Interviewer: A tryptophan stands out on one helix of this site, beside a strip of leucines and alanines with charged residues around it. The target is a PTS EIIB type-4 domain-containing protein from Bacteria candidate phyla.

Its sequence is: MFILRVDDRLIHGQVIAGWVRPLGIERLILSSDAIAPDEWLRKAYTLAVPDDISLAILTLDETIRSLGKGHPEKLMVVVESVADAKYLIDNGLGVEDLNLGCIGYREGRMEITPYIYLDADEMKLLVQIGRNGIKVEARALPNSPPVDVLAVIRSRQ

The starting minibinder, 67 residues long, is: GREEIIEQFKKKLKEIKEVLEFFQKKYAEAIAAGSSKEKIELYLSLVEILIDAYDLTLSEFIKFLKQ

Predicted starting complex, target first:
Amino acid sequence: MFILRVDDRLIHGQVIAGWVRPLGIERLILSSDAIAPDEWLRKAYTLAVPDDISLAILTLDETIRSLGKGHPEKLMVVVESVADAKYLIDNGLGVEDLNLGCIGYREGRMEITPYIYLDADEMKLLVQIGRNGIKVEARALPNSPPVDVLAVIRSRQ
Amino acid sequence: GREEIIEQFKKKLKEIKEVLEFFQKKYAEAIAAGSSKEKIELYLSLVEILIDAYDLTLSEFIKFLKQ
Repeated sequence: MFILRVDDRLIHGQVIAGWVRPLGIERLILSSDAIAPDEWLRKAYTLAVPDDISLAILTLDETIRSLGKGHPEKLMVVVESVADAKYLIDNGLGVEDLNLGCIGYREGRMEITPYIYLDADEMKLLVQIGRNGIKVEARALPNSPPVDVLAVIRSRQ
Repeated sequence: GREEIIEQFKKKLKEIKEVLEFFQKKYAEAIAAGSSKEKIELYLSLVEILIDAYDLTLSEFIKFLKQ
């Protein structure tokens, strides 16, 4: 099991309780060029994850290198943006699905679901990801019915 | 043993509180300085994440104590 998730808050209590614990995720990677080099930001996210869950906080390039030779069973990779997800995918991260977890409201973003807001550039990136055969889905919980994000984007055009 | 696990929970709660106080201060300073919306939102998000981490750790600690 390998989940690539976009969440603009990265790792928080709902990720742990709603996704990591119920799915039995064994390894969690926070992939961020902003977080990985910052001592205090690293401390914050390290403390957000229970001690029994393996966490690595890596740059995007470190993530690609870490996963290039195989994937541990039951892995979640979390990025803060659609752009970062696309960078990982473009540089060889093999996934069948992209999970959009939370992308908050900002001016210029259109509502896709109550918890996913996207601007025109983000929508273009997601369409490009979809052309690679990757399903772009939003789910409230792992067992919830998926929202097909690309279908919603097409219906709003 | 059990006593060591209790101390590990106490240490983690203390560490979360220290890092939370750091980002609460960064948030207050960013407001006072009129920093960018992005920086202010980042610090607020970290405060929220650390409050959630504290609550989660405390909940796990209570469960452990009830065993």

How do they meet?

Designer: Two binder helices lie across that strip, from target W40 toward P50. All structures and outcomes here are computed predictions, not measurements. Each variant is compared with the reference, the best design so far.

Interviewer: On the binder's first helix, V19 rests against target W40, A44 and L47. What does V19→E do?

Designer: The variant is predicted to bind worse, so valine stays. The glutamate keeps L47 and forms a salt bridge with target K43, but leaves W40 and A44, and binder F22 also loses W40. In this setting, the charge pair may not repay the lost hydrophobic packing.

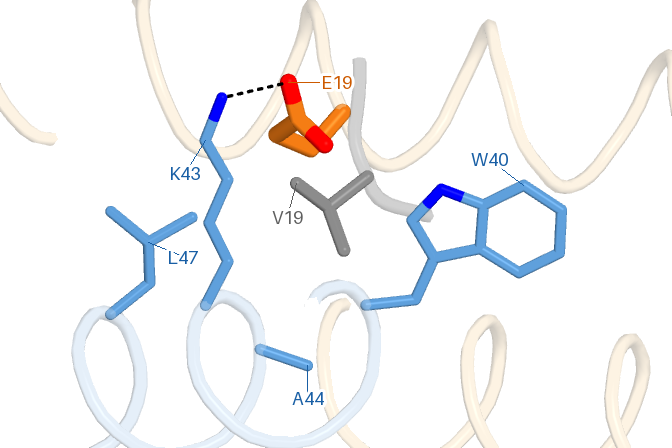
Binder V19→E, with the old side chain gray, the new one orange, and target W40, K43, A44 and L47 blue. Throughout, dashed lines are the polar contacts of just the one model drawn; some don't hold up in repeat predictions, and the text doesn't count them.

Interviewer: On the second helix, binder E60 pairs with target R21 and lies against P50. How about E60→A?

Designer: That is a far poorer predicted binder, and the reference stands. Alanine makes no lasting contact, while binder A53 and L56 lose target A48 and I16, respectively. The salt bridge probably anchors this end of the helix.

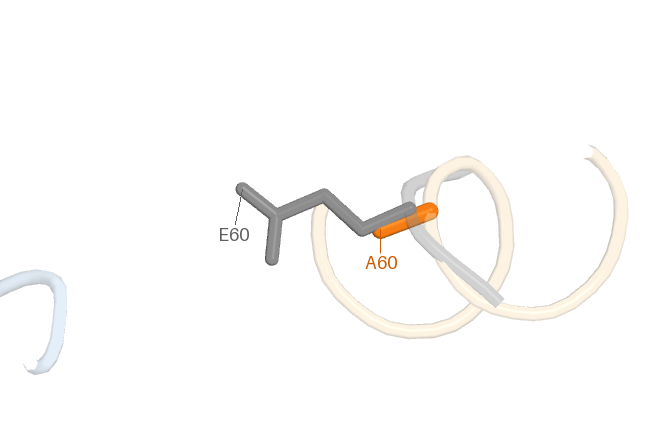
Binder E60→A, with the earlier binder superimposed on the new pose.

Interviewer: Binder L42, also on the second helix, has no consistent partner on the target. What happens with L42→Y?

Designer: It is predicted to bind better and becomes the reference. The tyrosine only grazes target I35 and L41. Its longer reach may extend the edge of the interface, though such faint contacts do not fully explain the gain.

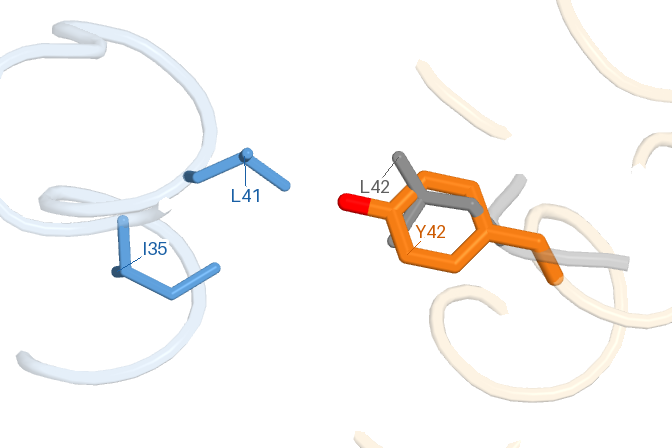
Binder L42→Y with target I35 and L41.

Interviewer: One turn along, binder S45 brushes target R9. What comes of S45→E?

Designer: Predicted binding is much weaker, so serine stays. The binder cannot be placed reliably, which leaves no new contacts to interpret. Glutamate might crowd the site or repel binder E41 and E48, but that is conjecture.

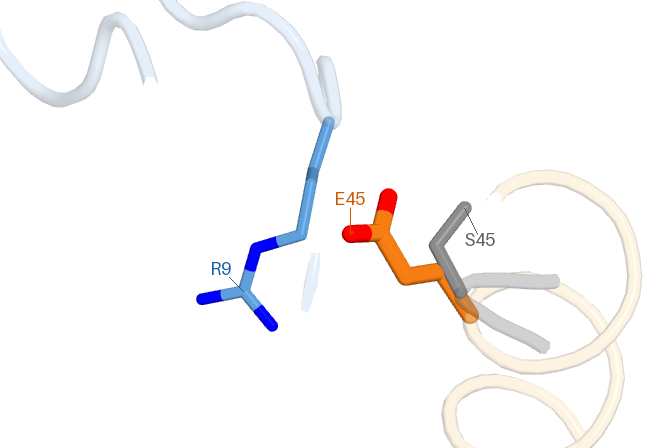
Binder S45→E with target R9.

Interviewer: Binder E48 makes a salt bridge with that same arginine. And E48→L?

Designer: The variant is predicted to bind about as well, and is not kept. Leucine finds no stable partner. Binder K12 also loses its hydrogen bond to the target V49 backbone, and binder I49 leaves target Y45. This particular salt bridge appears dispensable, perhaps because water competes for both charges.

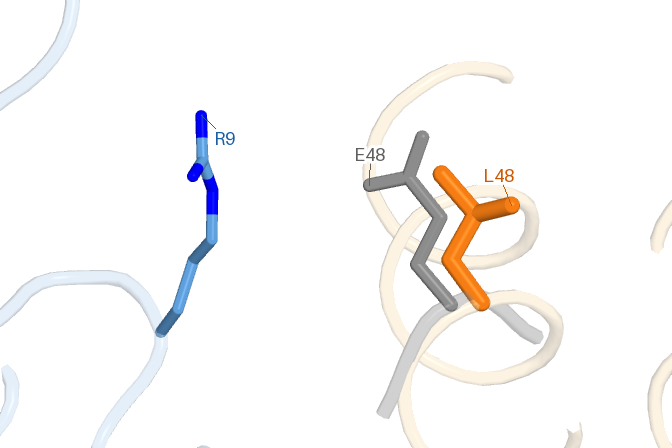
Binder E48→L with target R9.

Interviewer: Binder I51 sits on the second helix without any regular target contact. What about I51→T?

Designer: Predicted binding is essentially unchanged, and isoleucine remains. Threonine does not engage the target either, which is probably why a smaller, more polar side chain is tolerated.

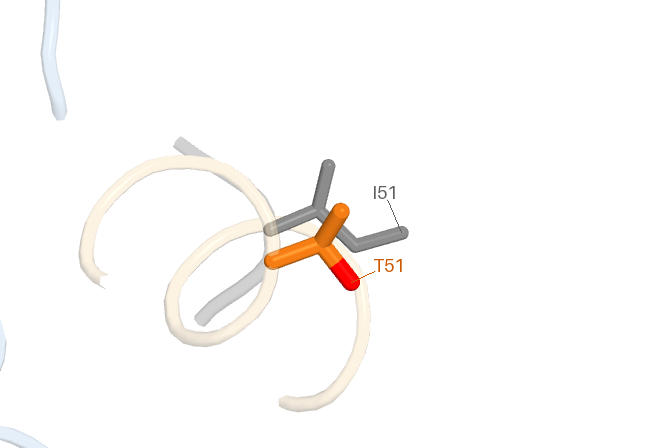
The replacement I51→T on the binder.

Interviewer: Binder L46 nestles against target L41 and Y45. How does L46→I fare?

Designer: It is a comparable predicted binder, so the reference holds. Isoleucine meets the same two residues, suggesting that this patch accepts either branching pattern in a hydrophobic side chain of that size.

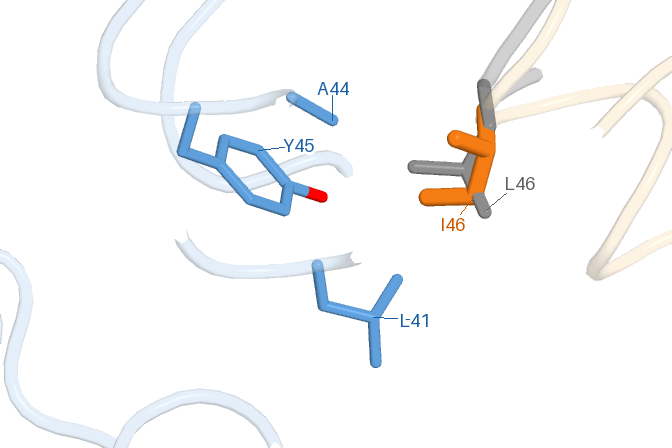
Binder L46→I with target L41, A44 and Y45.

Interviewer: A turn further on, binder L50 covers target A44. What follows from L50→F?

Designer: It is predicted to bind far more weakly and is dropped. The ring reaches target L47 as well as A44, and binder Y42 gains a hydrogen bond to target D38. However, binder V19 loses target K43 and A44, and binder F23 loses target L41. The extra bulk may wedge the first helix away.

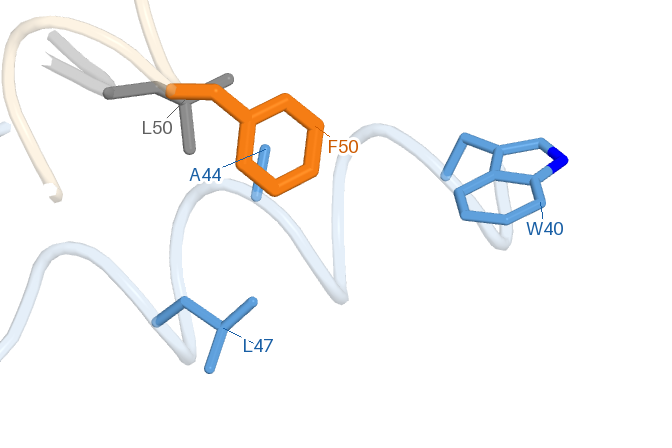
Binder L50→F with target W40, A44 and L47.

Interviewer: In the reference carrying Y42, binder V19 touches target W40, K43, A44 and L47. What does V19→E do here?

Designer: This variant is predicted to bind far more tightly and is the new reference. E19 lies against target K43 and L47, and both it and binder E15 form salt bridges with K43. Binder Y42 now rests on target D38 and hydrogen bonds to it. Some contacts go, including the bridge from binder E48 to target R9.

The same replacement hurt when position 42 was leucine, so its benefit depends on the tyrosine. Plausibly, the two residues together settle the binder into a pose that satisfies both K43 and D38.

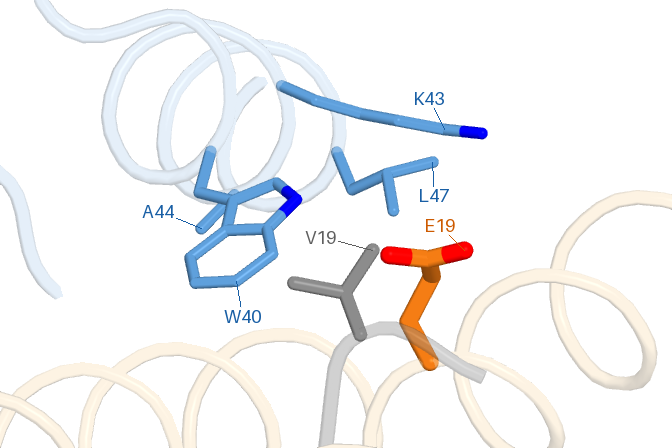
Binder V19→E with target W40, K43, A44 and L47.

Interviewer: Binder Y43, on the second helix, just skims target W40. What is the effect of Y43→F?

Designer: It is predicted to bind much the same, and tyrosine stays. Phenylalanine makes fuller contact with W40, but neither that contact nor the missing hydroxyl seems to count for much.

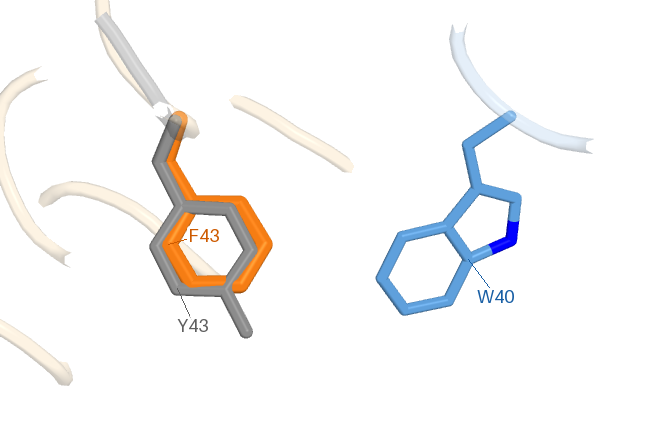
Binder Y43→F with target W40.

Interviewer: Further down that helix, binder L56 contacts target I16 and P50. What about L56→K?

Designer: That makes a much poorer predicted binder, so leucine is retained. Lysine touches target G13 and I16 but gives up P50. The likely cost is putting a charge on a largely nonpolar patch with no acidic partner.

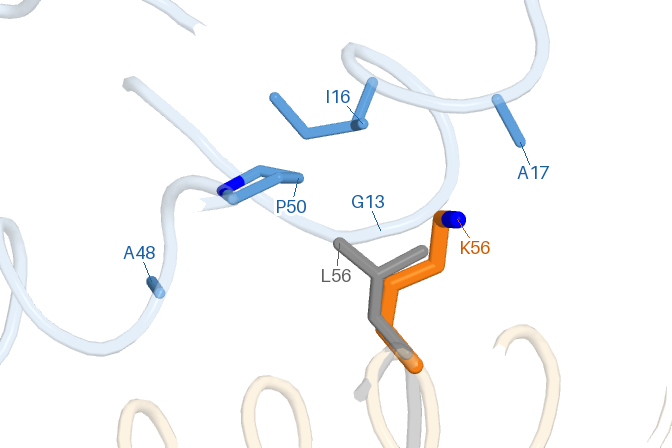
Binder L56→K with target G13, I16, A17, A48 and P50.

Interviewer: Back on the first helix, binder F23 leans on target W40. How does F23→Q compare?

Designer: It is predicted to bind neither better nor worse, and is not carried forward. Glutamine still lies against W40. Binder L50 gains target L47, while binder E15 loses its bridge to target K43. An aromatic ring is apparently optional here.

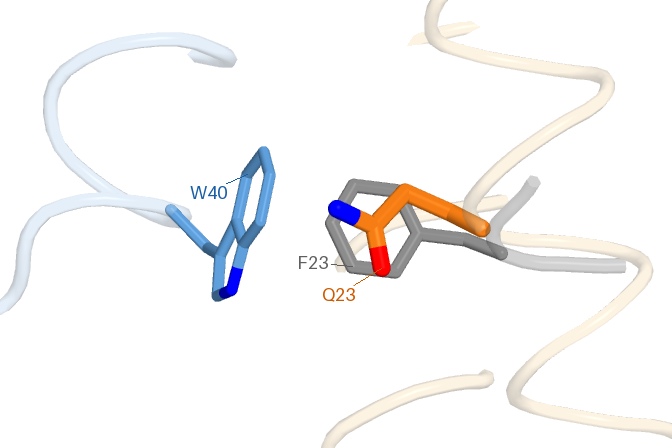
Binder F23→Q with target W40.

Interviewer: Binder A53, on the second helix, sits against target A48. What happens with A53→W?

Designer: The variant is predicted to bind far worse and is set aside. No trustworthy arrangement of the complex emerges, so the cause is uncertain. Two alanines in contact imply closely spaced backbones, probably with no room for an indole ring.

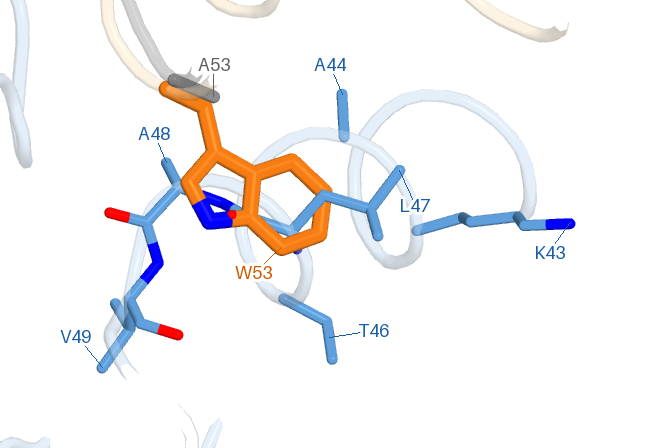
Binder A53→W overlaid on the reference pose, with target K43, A44, T46, L47, A48 and V49.

Interviewer: In the present reference, binder L46 touches target W40 and L41. What does L46→I do in this setting?

Designer: It is again a similar predicted binder, and leucine stays. Isoleucine keeps L41 but lets go of W40, a loss perhaps cushioned by the other binder residues around the tryptophan.

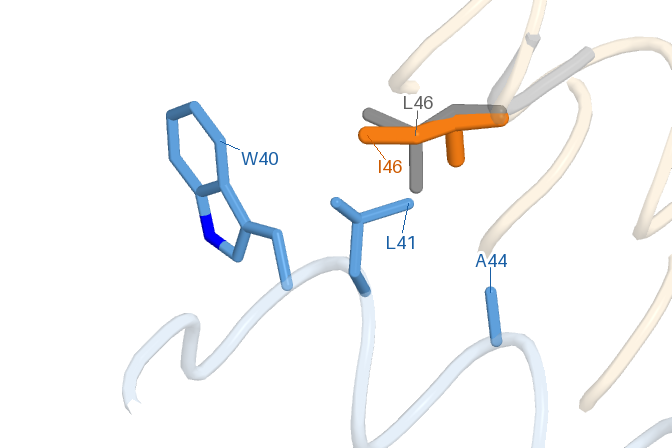
Binder L46→I with target W40, L41 and A44.

Interviewer: On the first helix, binder K12 lies along target L47, hydrogen bonds to the backbone of L47 and V49, and pairs with D51. And K12→E?

Designer: It is predicted to bind much more weakly, so lysine remains. Glutamate brings a negative charge close to target D51 and cannot donate hydrogen bonds to backbone carbonyls. Repulsion and lost bonds probably outweigh the gains elsewhere, which include a hydrogen bond from binder Q8 to D51.

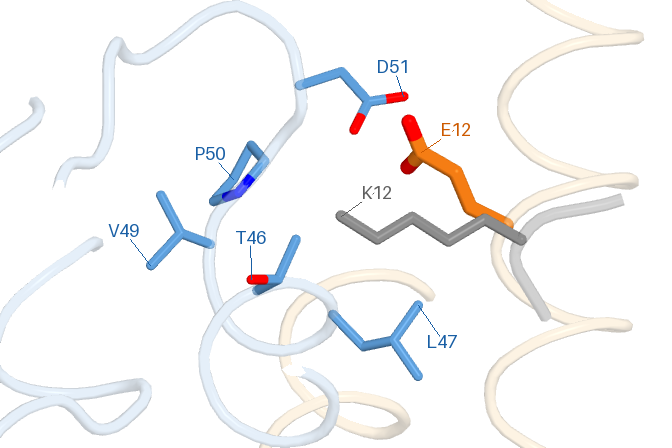
Binder K12→E with target T46, L47, V49, P50 and D51.

Interviewer: Binder L50 still covers target A44. What comes of L50→D?

Designer: It is a far poorer predicted binder and is not adopted. Its placement is too uncertain to read contacts from, but burying a carboxylate against alanine should be costly. Together with the phenylalanine variant, this suggests that both size and hydrophobicity matter here.

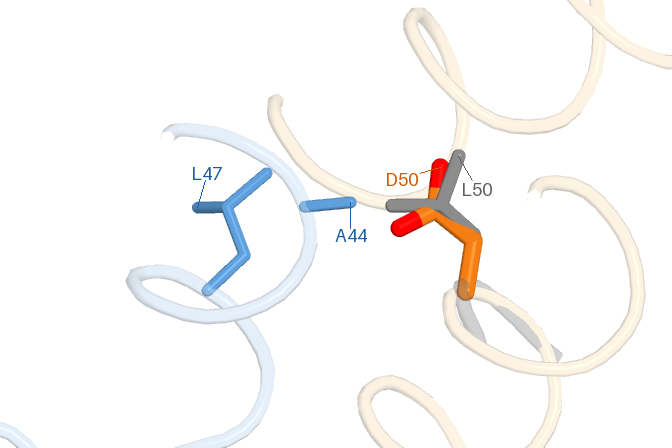
Binder L50→D overlaid on the reference pose, with target A44 and L47.

Interviewer: Binder Y43 has its glancing contact with target W40. How does Y43→W fare?

Designer: It is predicted to bind about equally well, leaving the reference in place. The new ring settles against W40, and binder L50 and L56 pick up target L47 and G13, but binder Y42 loses W40. The contacts may simply be traded for one another.

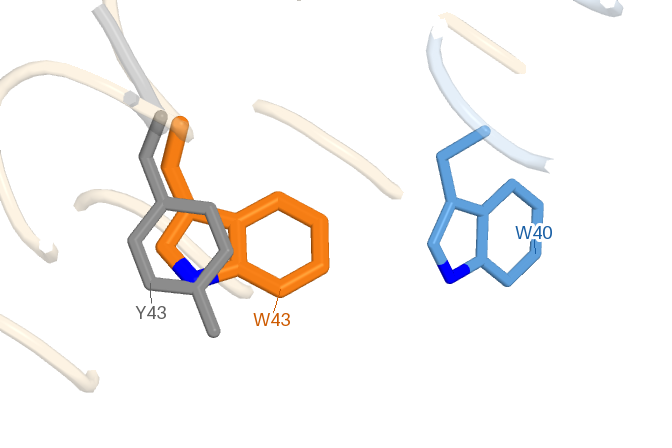
Binder Y43→W with target W40.

Interviewer: Which design is best overall?

Designer: The one carrying L42→Y and V19→E. It is a far better predicted binder than the start, and its interface is modelled with confidence.

Its sequence is: GREEIIEQFKKKLKEIKEELEFFQKKYAEAIAAGSSKEKIEYYLSLVEILIDAYDLTLSEFIKFLKQ

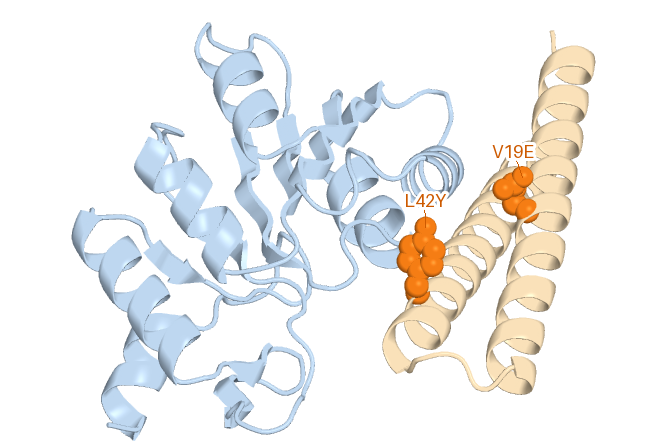
The final complex, with the target pale blue, the binder pale orange, and the side chains from V19→E and L42→Y as orange spheres.

Interviewer: So what does this target want from a binder?

Designer: The predictions favor a closely fitted hydrophobic center. On the binder, that means leucine at 50 over target A44, a small residue at 53 opposite target A48, and a nonpolar side chain at 56 against target I16 and P50.

Around that center, they favor matched charges: binder K12 for target D51 and the nearby backbone, and binder E60 for target R21. Binder E19 suits target K43 when accompanied by Y42, which reaches target D38, so a replacement can deserve another look once its surroundings change. Near target W40 and L41 there is more freedom, with binder position 23 accepting glutamine, 43 other aromatics, and 46 isoleucine.

They disfavor extra bulk at binder positions 50 and 53, acids at 12, 45 and 50, lysine at 56, and trimming E60 to alanine.